# Reshaping a minibinder against a Colwelliaceae NADH-quinone reductase

The target is an NADH-quinone reductase from Colwelliaceae, and the sequence used here may be just one domain of it.

Target sequence: MDLTIKSFEGNIYLITENGAIVTGKDNNPLRFDSISEIKEYYRGNMPDRVSLEQHTPYDEMCGLQSSTEPLTLRLQW

The site includes a strand surface around Y13 and Q54, a helical patch at I35, S36 and K39, the stretch from T56 to L64, and the tail from E69 to W77. The binder is a helical protein of 92 residues.

Starting design: SPYLSKEEFERRSEELTRMFKEYLKDPELMRRIRRLYPPSTVRRFVGYGYMGVKRLREIYEVNGEETANRVLREMMRVGREFEEAVRRARAQ

In silico complex, binder last:
């Protein structure tokens, strides 16, 4: 399974599994406060690949919104 | 060890982050760079500028020394590209 961690300003993290957003109760996206918390969530069920997407407020301000992929980093776990 | 110590990693992370943010806060400079470079290149400049020392430290602590140093080396490489882009933009 390919895990993508989407980071946002304010220490907000969302995750996708094979491109599908992971939701919690009430079908809202499951929110995390740190990469450590996400790693703990997958204890005993390690993903095959982990990537970090860096979303920034500058995307809106610099006209980069929607036209390019965010900076993406491969992580090892 | 071929990897930076935790202390040296943090020091380099602080220096690099500061450099990126200094350029990013100049809107005329960034406007010129956006004219000269593809959006994907500019997104890398912006993305690393918003990485922050806290996130780099977390990668070191959670994902390990090897992963953290690889990320920092790539950030350093992109930083050199950013400095070149700044030089080109200022020469216009």
């Amino acid at each position: 399974m390919d895990l993508t961690i989407k980071s946002f300003e304010g220490n907000i993290y969302l995750i996708t599994e094979n491109g599908a957003i992971v939701t919690g109760k009430d079908n809202n996206p499951l929110r995390f406060d740190s990469i450590s918390e996400i790693k703990e969530y997958y204890r005993g069920n390690m993903p095959d690949r982990v990537s970090l997407e860096q979303h920034t407020p500058y995307d809106e301000m610099c006209g980069l919104q929607s036209s390019t992929e965010p900076l993406t980093l491969r992580l090892q776990w | 060890s071929p990897y930076l110590s935790k202390e040296e990693f943090e020091r380099r992370s602080e220096e690099l982050t500061r450099m990126f943010k200094e350029y990013l806060k100049d809107p005329e400079l960034m406007r010129r760079i956006r004219r000269l470079y593809p959006p994907s290149t500019v997104r890398r400049f912006v993305g690393y500028g918003y990485m922050g020392v806290k996130r780099l430290r977390e990668i070191y602590e959670v994902n390990g020394e090897e992963t953290a140093n690889r990320v920092l080396r790539e950030m350093m490489r992109v930083g050199r590209e950013f400095e070149e882009a700044v030089r080109r933009a200022r020469a216009q």

All structures and binding outcomes here come from computation, and none has been measured. Each variant is built on the running best, initially the starting design, and substitution positions always refer to the binder.

1. The variant makes two substitutions: R to E at position 34, which rests against target C62, and R to E at position 77, which has no lasting contact. It is predicted to associate more readily than the starting design and becomes the running best, carrying both forward. E34 hydrogen-bonds to target Y58, and binder M51 gains contact with target Q54. The new bond may help, as may the shift in overall charge, but the substitutions cannot be credited separately.

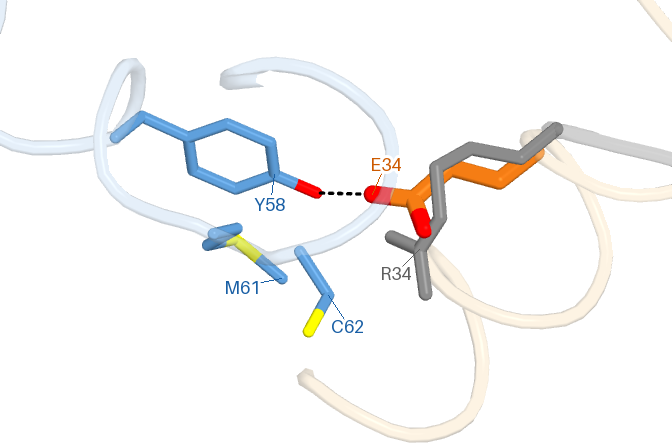
R to E at position 34 near target Y58, M61 and C62, with the old side chain gray, the new one orange and target residues blue. The close-ups each come from a single predicted structure, whose polar contacts are dashed; the text follows the consensus of the predictions, so the two can differ.

2. E to K at position 34 replaces the partner of target Y58, and R to Y at position 44 replaces an arginine that grazes target L71. The pair is predicted to be strongly unfavorable for binding. K34 only brushes target C62, and Y44 finds no stable partner. Losing the bond to Y58 is a possible cause, though the change at 44 could matter as much or more.

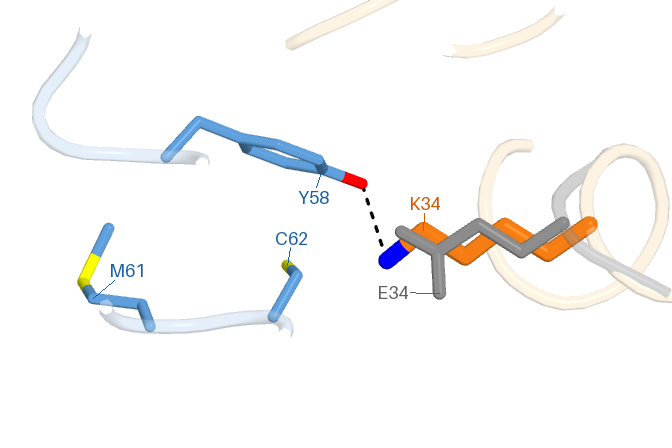
E to K at position 34, with target Y58, M61 and C62.

3. R to M at position 44, at the edge of target L71, comes with E to L at position 66, which has no regular partner. Predicted recognition of the target is far poorer than in the running best. Neither new side chain engages the target, so direct contacts explain little. Both variants lacking R44 fare badly, hinting that it matters more than its light contact suggests.

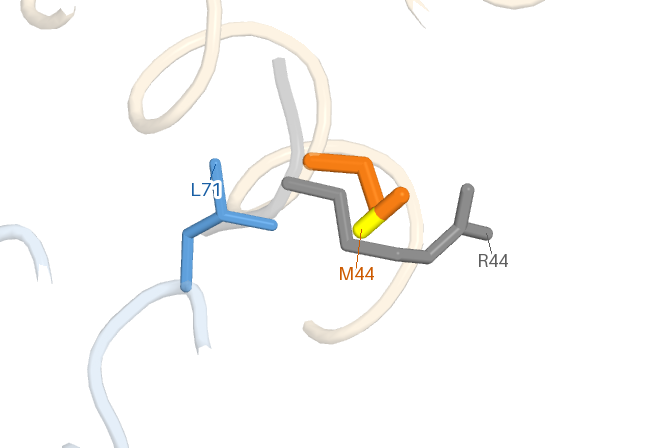
R to M at position 44, beside target L71.

4. E to K at position 34 again removes the partner of target Y58. It is joined by R to Q at position 55, where arginine lies against target Y13 and hydrogen-bonds to target S7, Y13 and Q54. With these substitutions, the modelled interaction is essentially undisturbed, and the running best stays. K34 touches target C62, while Q55 keeps the arginine's hydrogen-bond partners. Neither charge seems essential, which shifts suspicion for variant 2 toward position 44.

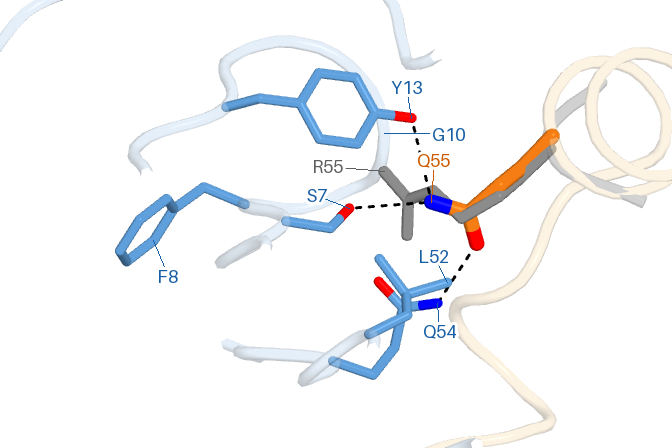
R to Q at position 55, with target S7, Y13, L52 and Q54.

5. R to F at position 55 removes the bonds to the target's strands, and V to N at position 62 replaces a valine nestled against target S36 and K39. Applied to the running best, the pair heavily disfavors predicted binding. The variant cannot be placed reliably on the target. A rigid ring may crowd the strands, or asparagine may suit the valine's snug position poorly.

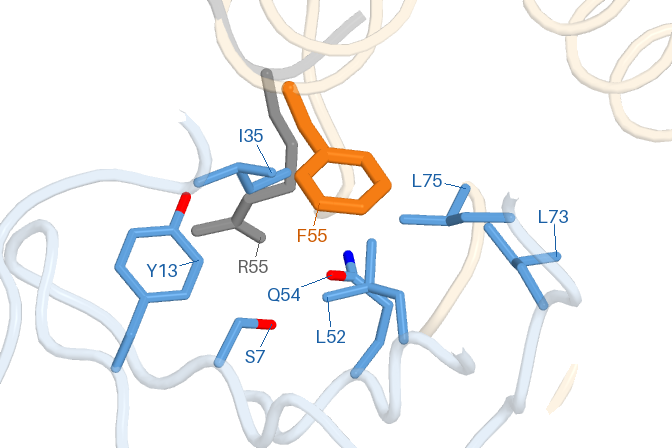
R to F at position 55, overlaid on the earlier design's pose, near target S7, Y13, L52 and Q54.

6. Y to F at position 50 removes the hydroxyl from a ring lying on target T56 and P57, while R to H at position 55 alters the partner of target S7, Y13 and Q54. This variant is expected to associate far less readily than the running best. Yet F50 and H55 both retain the old partners, so the contacts leave the drop unexplained.

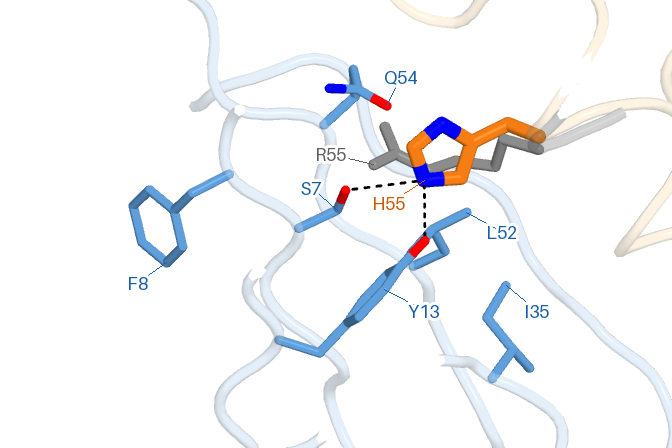
R to H at position 55, with target S7, Y13, L52 and Q54.

7. Y to T at position 50 shrinks the side chain covering target T56 and P57. N to V at position 63 replaces a residue that touches target L75 and hydrogen-bonds to the backbone of target Q76. The combination is computed to be very unfavorable for binding. T50 hardly reaches the target, and V63 keeps L75 but cannot make the side-chain hydrogen bond. Either loss could loosen the interface.

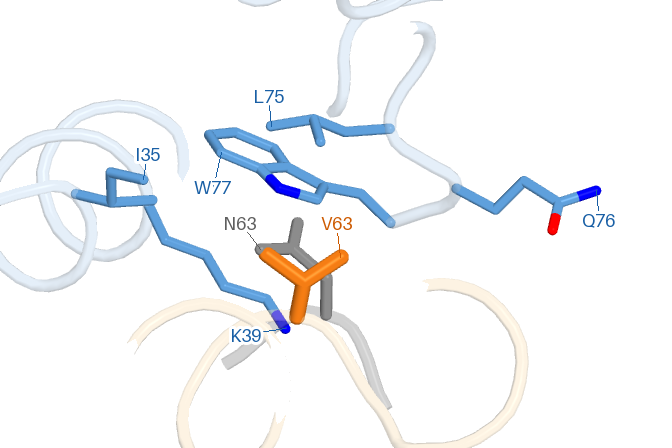
N to V at position 63, with target K39, L75, Q76 and W77.

8. M to I at position 30 changes a contact with target Y58, and R to M at position 70 removes a hydrogen bond to the backbone of target R74. Predicted recognition is about equal to that of the running best, which is retained. I30 touches target Y58 and M61, and binder L24 also reaches Y58, while M70 makes no lasting contact. The gains may offset the lost bond, or that bond may be worth little.

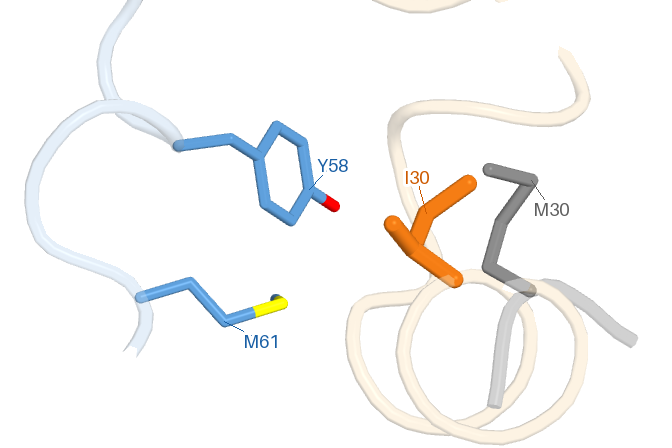
M to I at position 30, beside target Y58 and M61.

9. R to V at position 55 gives up the bonds to target S7, Y13 and Q54, and R to Y at position 70 gives up the one to target R74. Due to this pair, the predicted interaction is undermined. V55 only skims the strands and Y70 has no stable partner, although binder Y50 now reaches target E9 and binder K54 engages target N11 and D33. These gains apparently fall short of the combined cost.

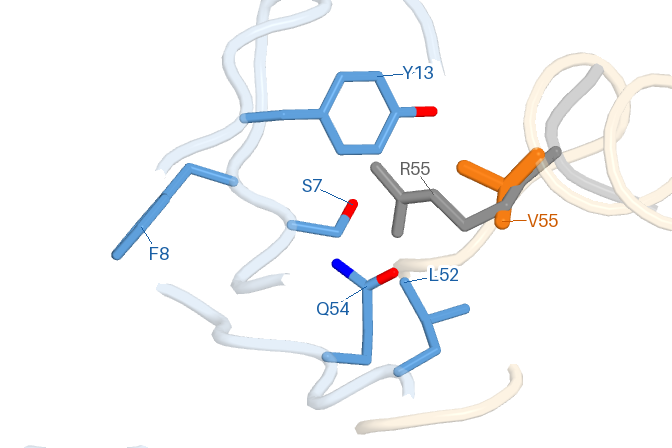
R to V at position 55, with target S7, Y13, L52 and Q54.

10. E to F at position 58 replaces a glutamate that hydrogen-bonds to the backbone of target I35 and S36. N to G at position 63 removes the side chain meeting target L75 and Q76. Together they strongly disfavor binding in the model, and no dependable bound arrangement emerges. Glutamate is well suited to accepting bonds from backbone amides at the start of a helix, which phenylalanine cannot do. Glycine may also weaken the binder's own helix.

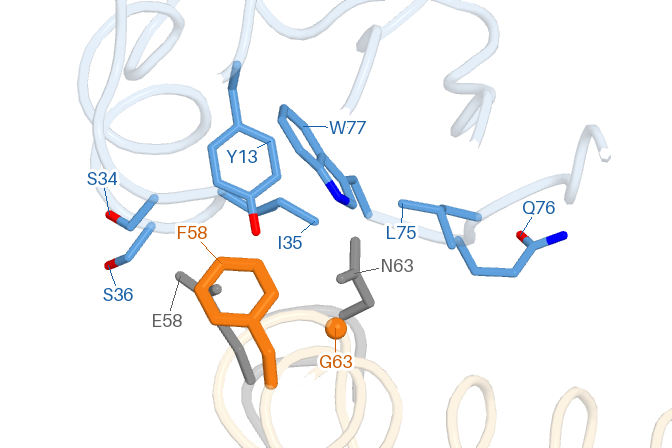
E to F at position 58 and N to G at position 63, with target I35, S36, L75 and Q76.

11. V to L at position 46 enlarges a contact with target T56 and Y58, and Y to L at position 50 replaces the ring over target T56 and P57. The variant is predicted to associate much less readily than the running best. L46 makes only glancing contact, and L50 touches target T56 and Y58 but loses P57. Shape probably matters here, since leucine supplies ample hydrophobic surface.

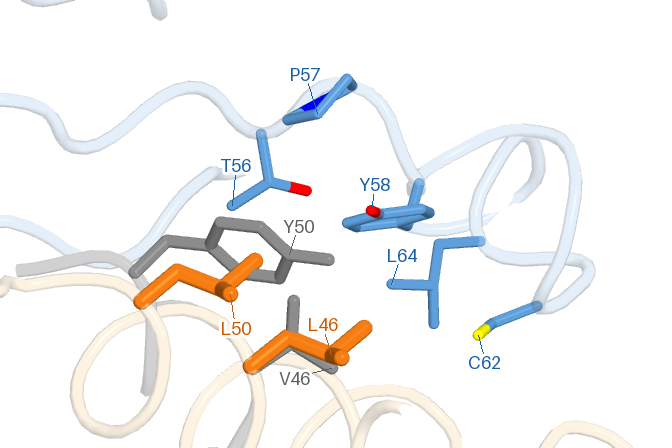
Y to L at position 50 and V to L at position 46, with target T56, P57, Y58 and L64.

12. P to L at position 39 alters a contact with target S67 and T68, and R to W at position 55 puts a large ring where arginine bonds to the strands. The pair is predicted to be highly unfavorable for binding. L39 shifts to target L64, W55 rests on the strands without hydrogen bonds, and binder R43 loses its packing against target E69 and P70. Bulk at 55 or a disturbed start to the binder's third helix could be responsible.

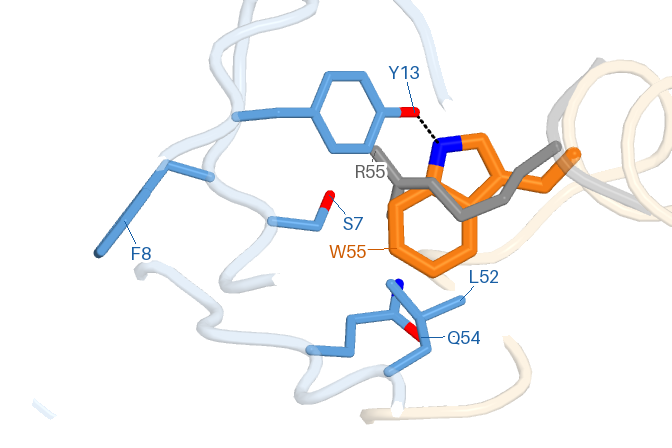
R to W at position 55, with target S7, Y13, L52 and Q54.

13. R to F at position 43 removes a salt bridge with target D59 and hydrogen bonds to target T68 and the E69 backbone. T to Y at position 67 enlarges a residue meeting target L75 and Q76. Computed recognition is far poorer than in the running best, and the binder's placement becomes uncertain. Phenylalanine cannot satisfy this acidic patch, though tyrosine might also crowd the target's tail.

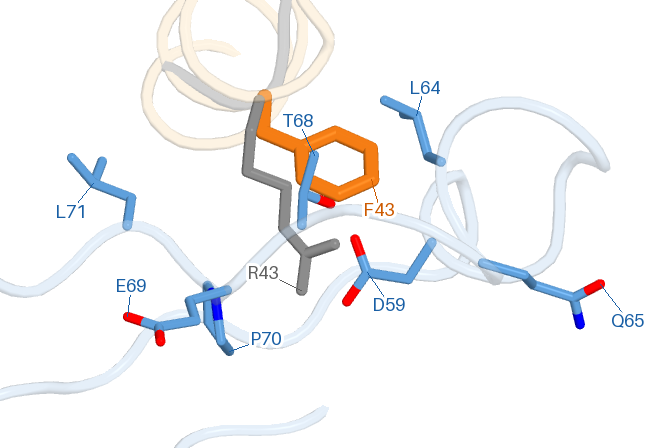
R to F at position 43, overlaid on the earlier design's pose, near target D59, T68, E69 and P70.

14. R to M at position 43 takes away the charge facing target D59, and R to S at position 55 shortens the side chain bonded to the strands. With both changes, the predicted interaction is severely undermined, leaving no trustworthy model of the complex. Methionine offers length without arginine's polar tip. A second large loss without R43 suggests that tip matters, although neither variant isolates it.

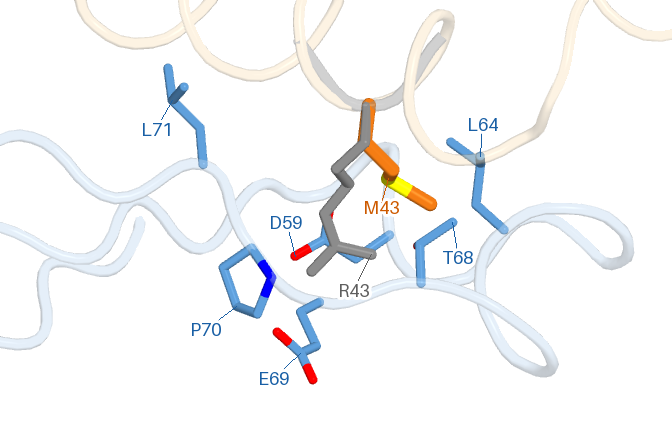
R to M at position 43, overlaid on the earlier design's pose, near target D59, T68, E69 and P70.

15. K to M at position 54 changes a light contact with target N11, and E to V at position 58 removes the backbone bonds to target I35 and S36. Applied to the running best, these substitutions sharply disfavor predicted binding, and the docking is unreliable. As in variant 10, a nonpolar residue at 58 may leave the target's backbone unsatisfied, but K54 could contribute too.

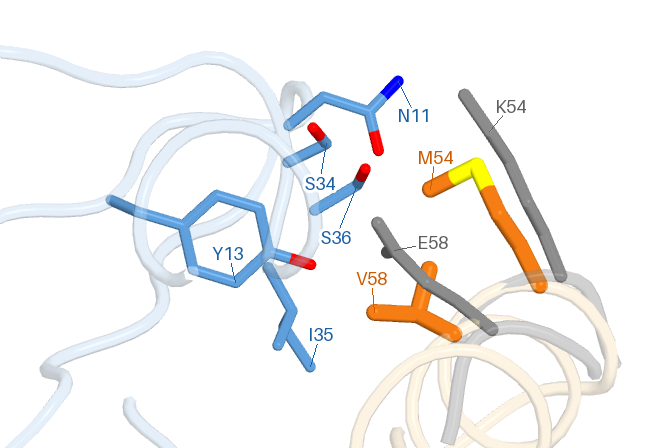
E to V at position 58 and K to M at position 54, overlaid on the earlier design's pose, near target N11, S34, I35 and S36.

16. P to H at position 39 replaces the proline beside target S67 and T68, and Y to Q at position 50 replaces the ring on target T56 and P57. This variant is expected to associate far less readily than the running best. H39 has no lasting contact, and Q50 hydrogen-bonds to target T56, while binder V46 slips off that residue. The new bond seems a poor exchange for the lost packing.

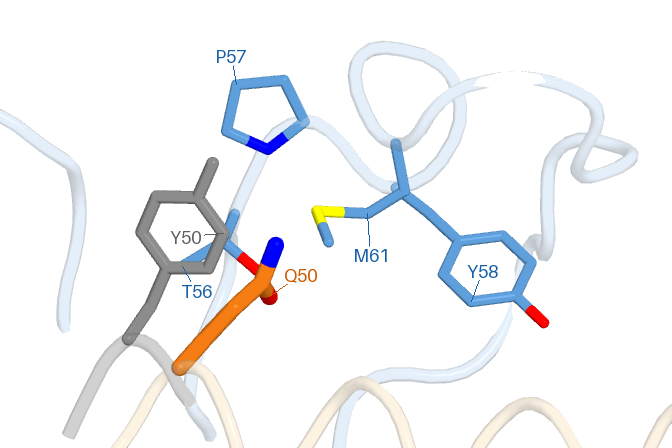
Y to Q at position 50, with target T56, P57, Y58 and M61.

17. E to L at position 10, which has no regular target contact, accompanies R to V at position 55, the partner of target S7, Y13 and Q54. The pair is predicted to be favorable for binding, and both substitutions enter the running best. L10 stays clear of the target and V55 only skims it, but binder Y50 reaches target E9 and binder K54 engages target N11 and D33. The same gains appear in variant 9, so valine may make room for its neighbors. The opposite outcomes point to a cost from tyrosine at 70, an indirect benefit from leucine at 10, or both.

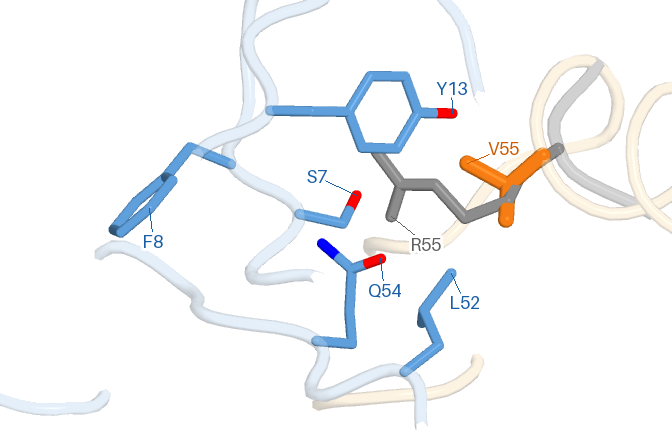
R to V at position 55, with target S7, F8, Y13, L52 and Q54.

Variant 17 is the overall best, with a confidently modelled interface and far better predicted binding than the start. It carries E to L at position 10, R to E at positions 34 and 77, and R to V at position 55.

Final design: SPYLSKEEFLRRSEELTRMFKEYLKDPELMRRIERLYPPSTVRRFVGYGYMGVKVLREIYEVNGEETANRVLREMMEVGREFEEAVRRARAQ

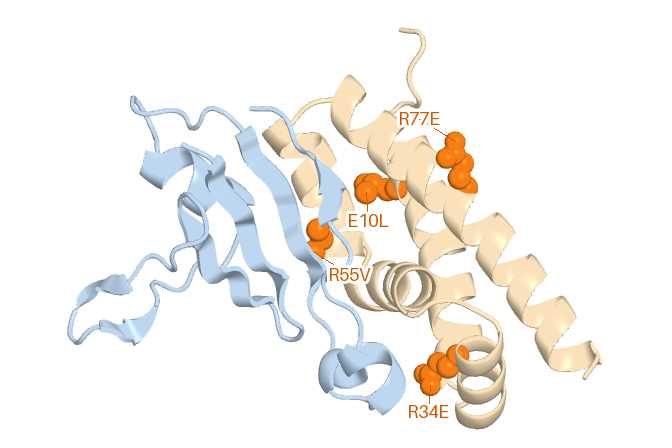
The whole final complex, with the target pale blue, the binder pale orange and side chains that differ from the start as orange spheres.

So what does this target want? Substitutions came in pairs, so each preference is an inference. The predictions favor a polar framework of binder R43 against target D59 and E69, binder E58 against the backbone at target I35, and binder N63 against the backbone of target Q76. They also favor closely fitted packing: binder V46 and Y50 over target T56 to Y58, and binder V62 against the helical patch. Binder Y48, M51 and I59, never varied, cover the leucines of the target's tail.

Binder position 55 can do without arginine: glutamine is tolerated, and valine can work, with binder K54 reaching target N11 and D33. Positions 30 and 34 also appear flexible. The predictions argue against rings at 55, nonpolar residues at 43 or 58, and replacing Y50, and they suggest leaving P39 and R44 alone despite their modest contacts.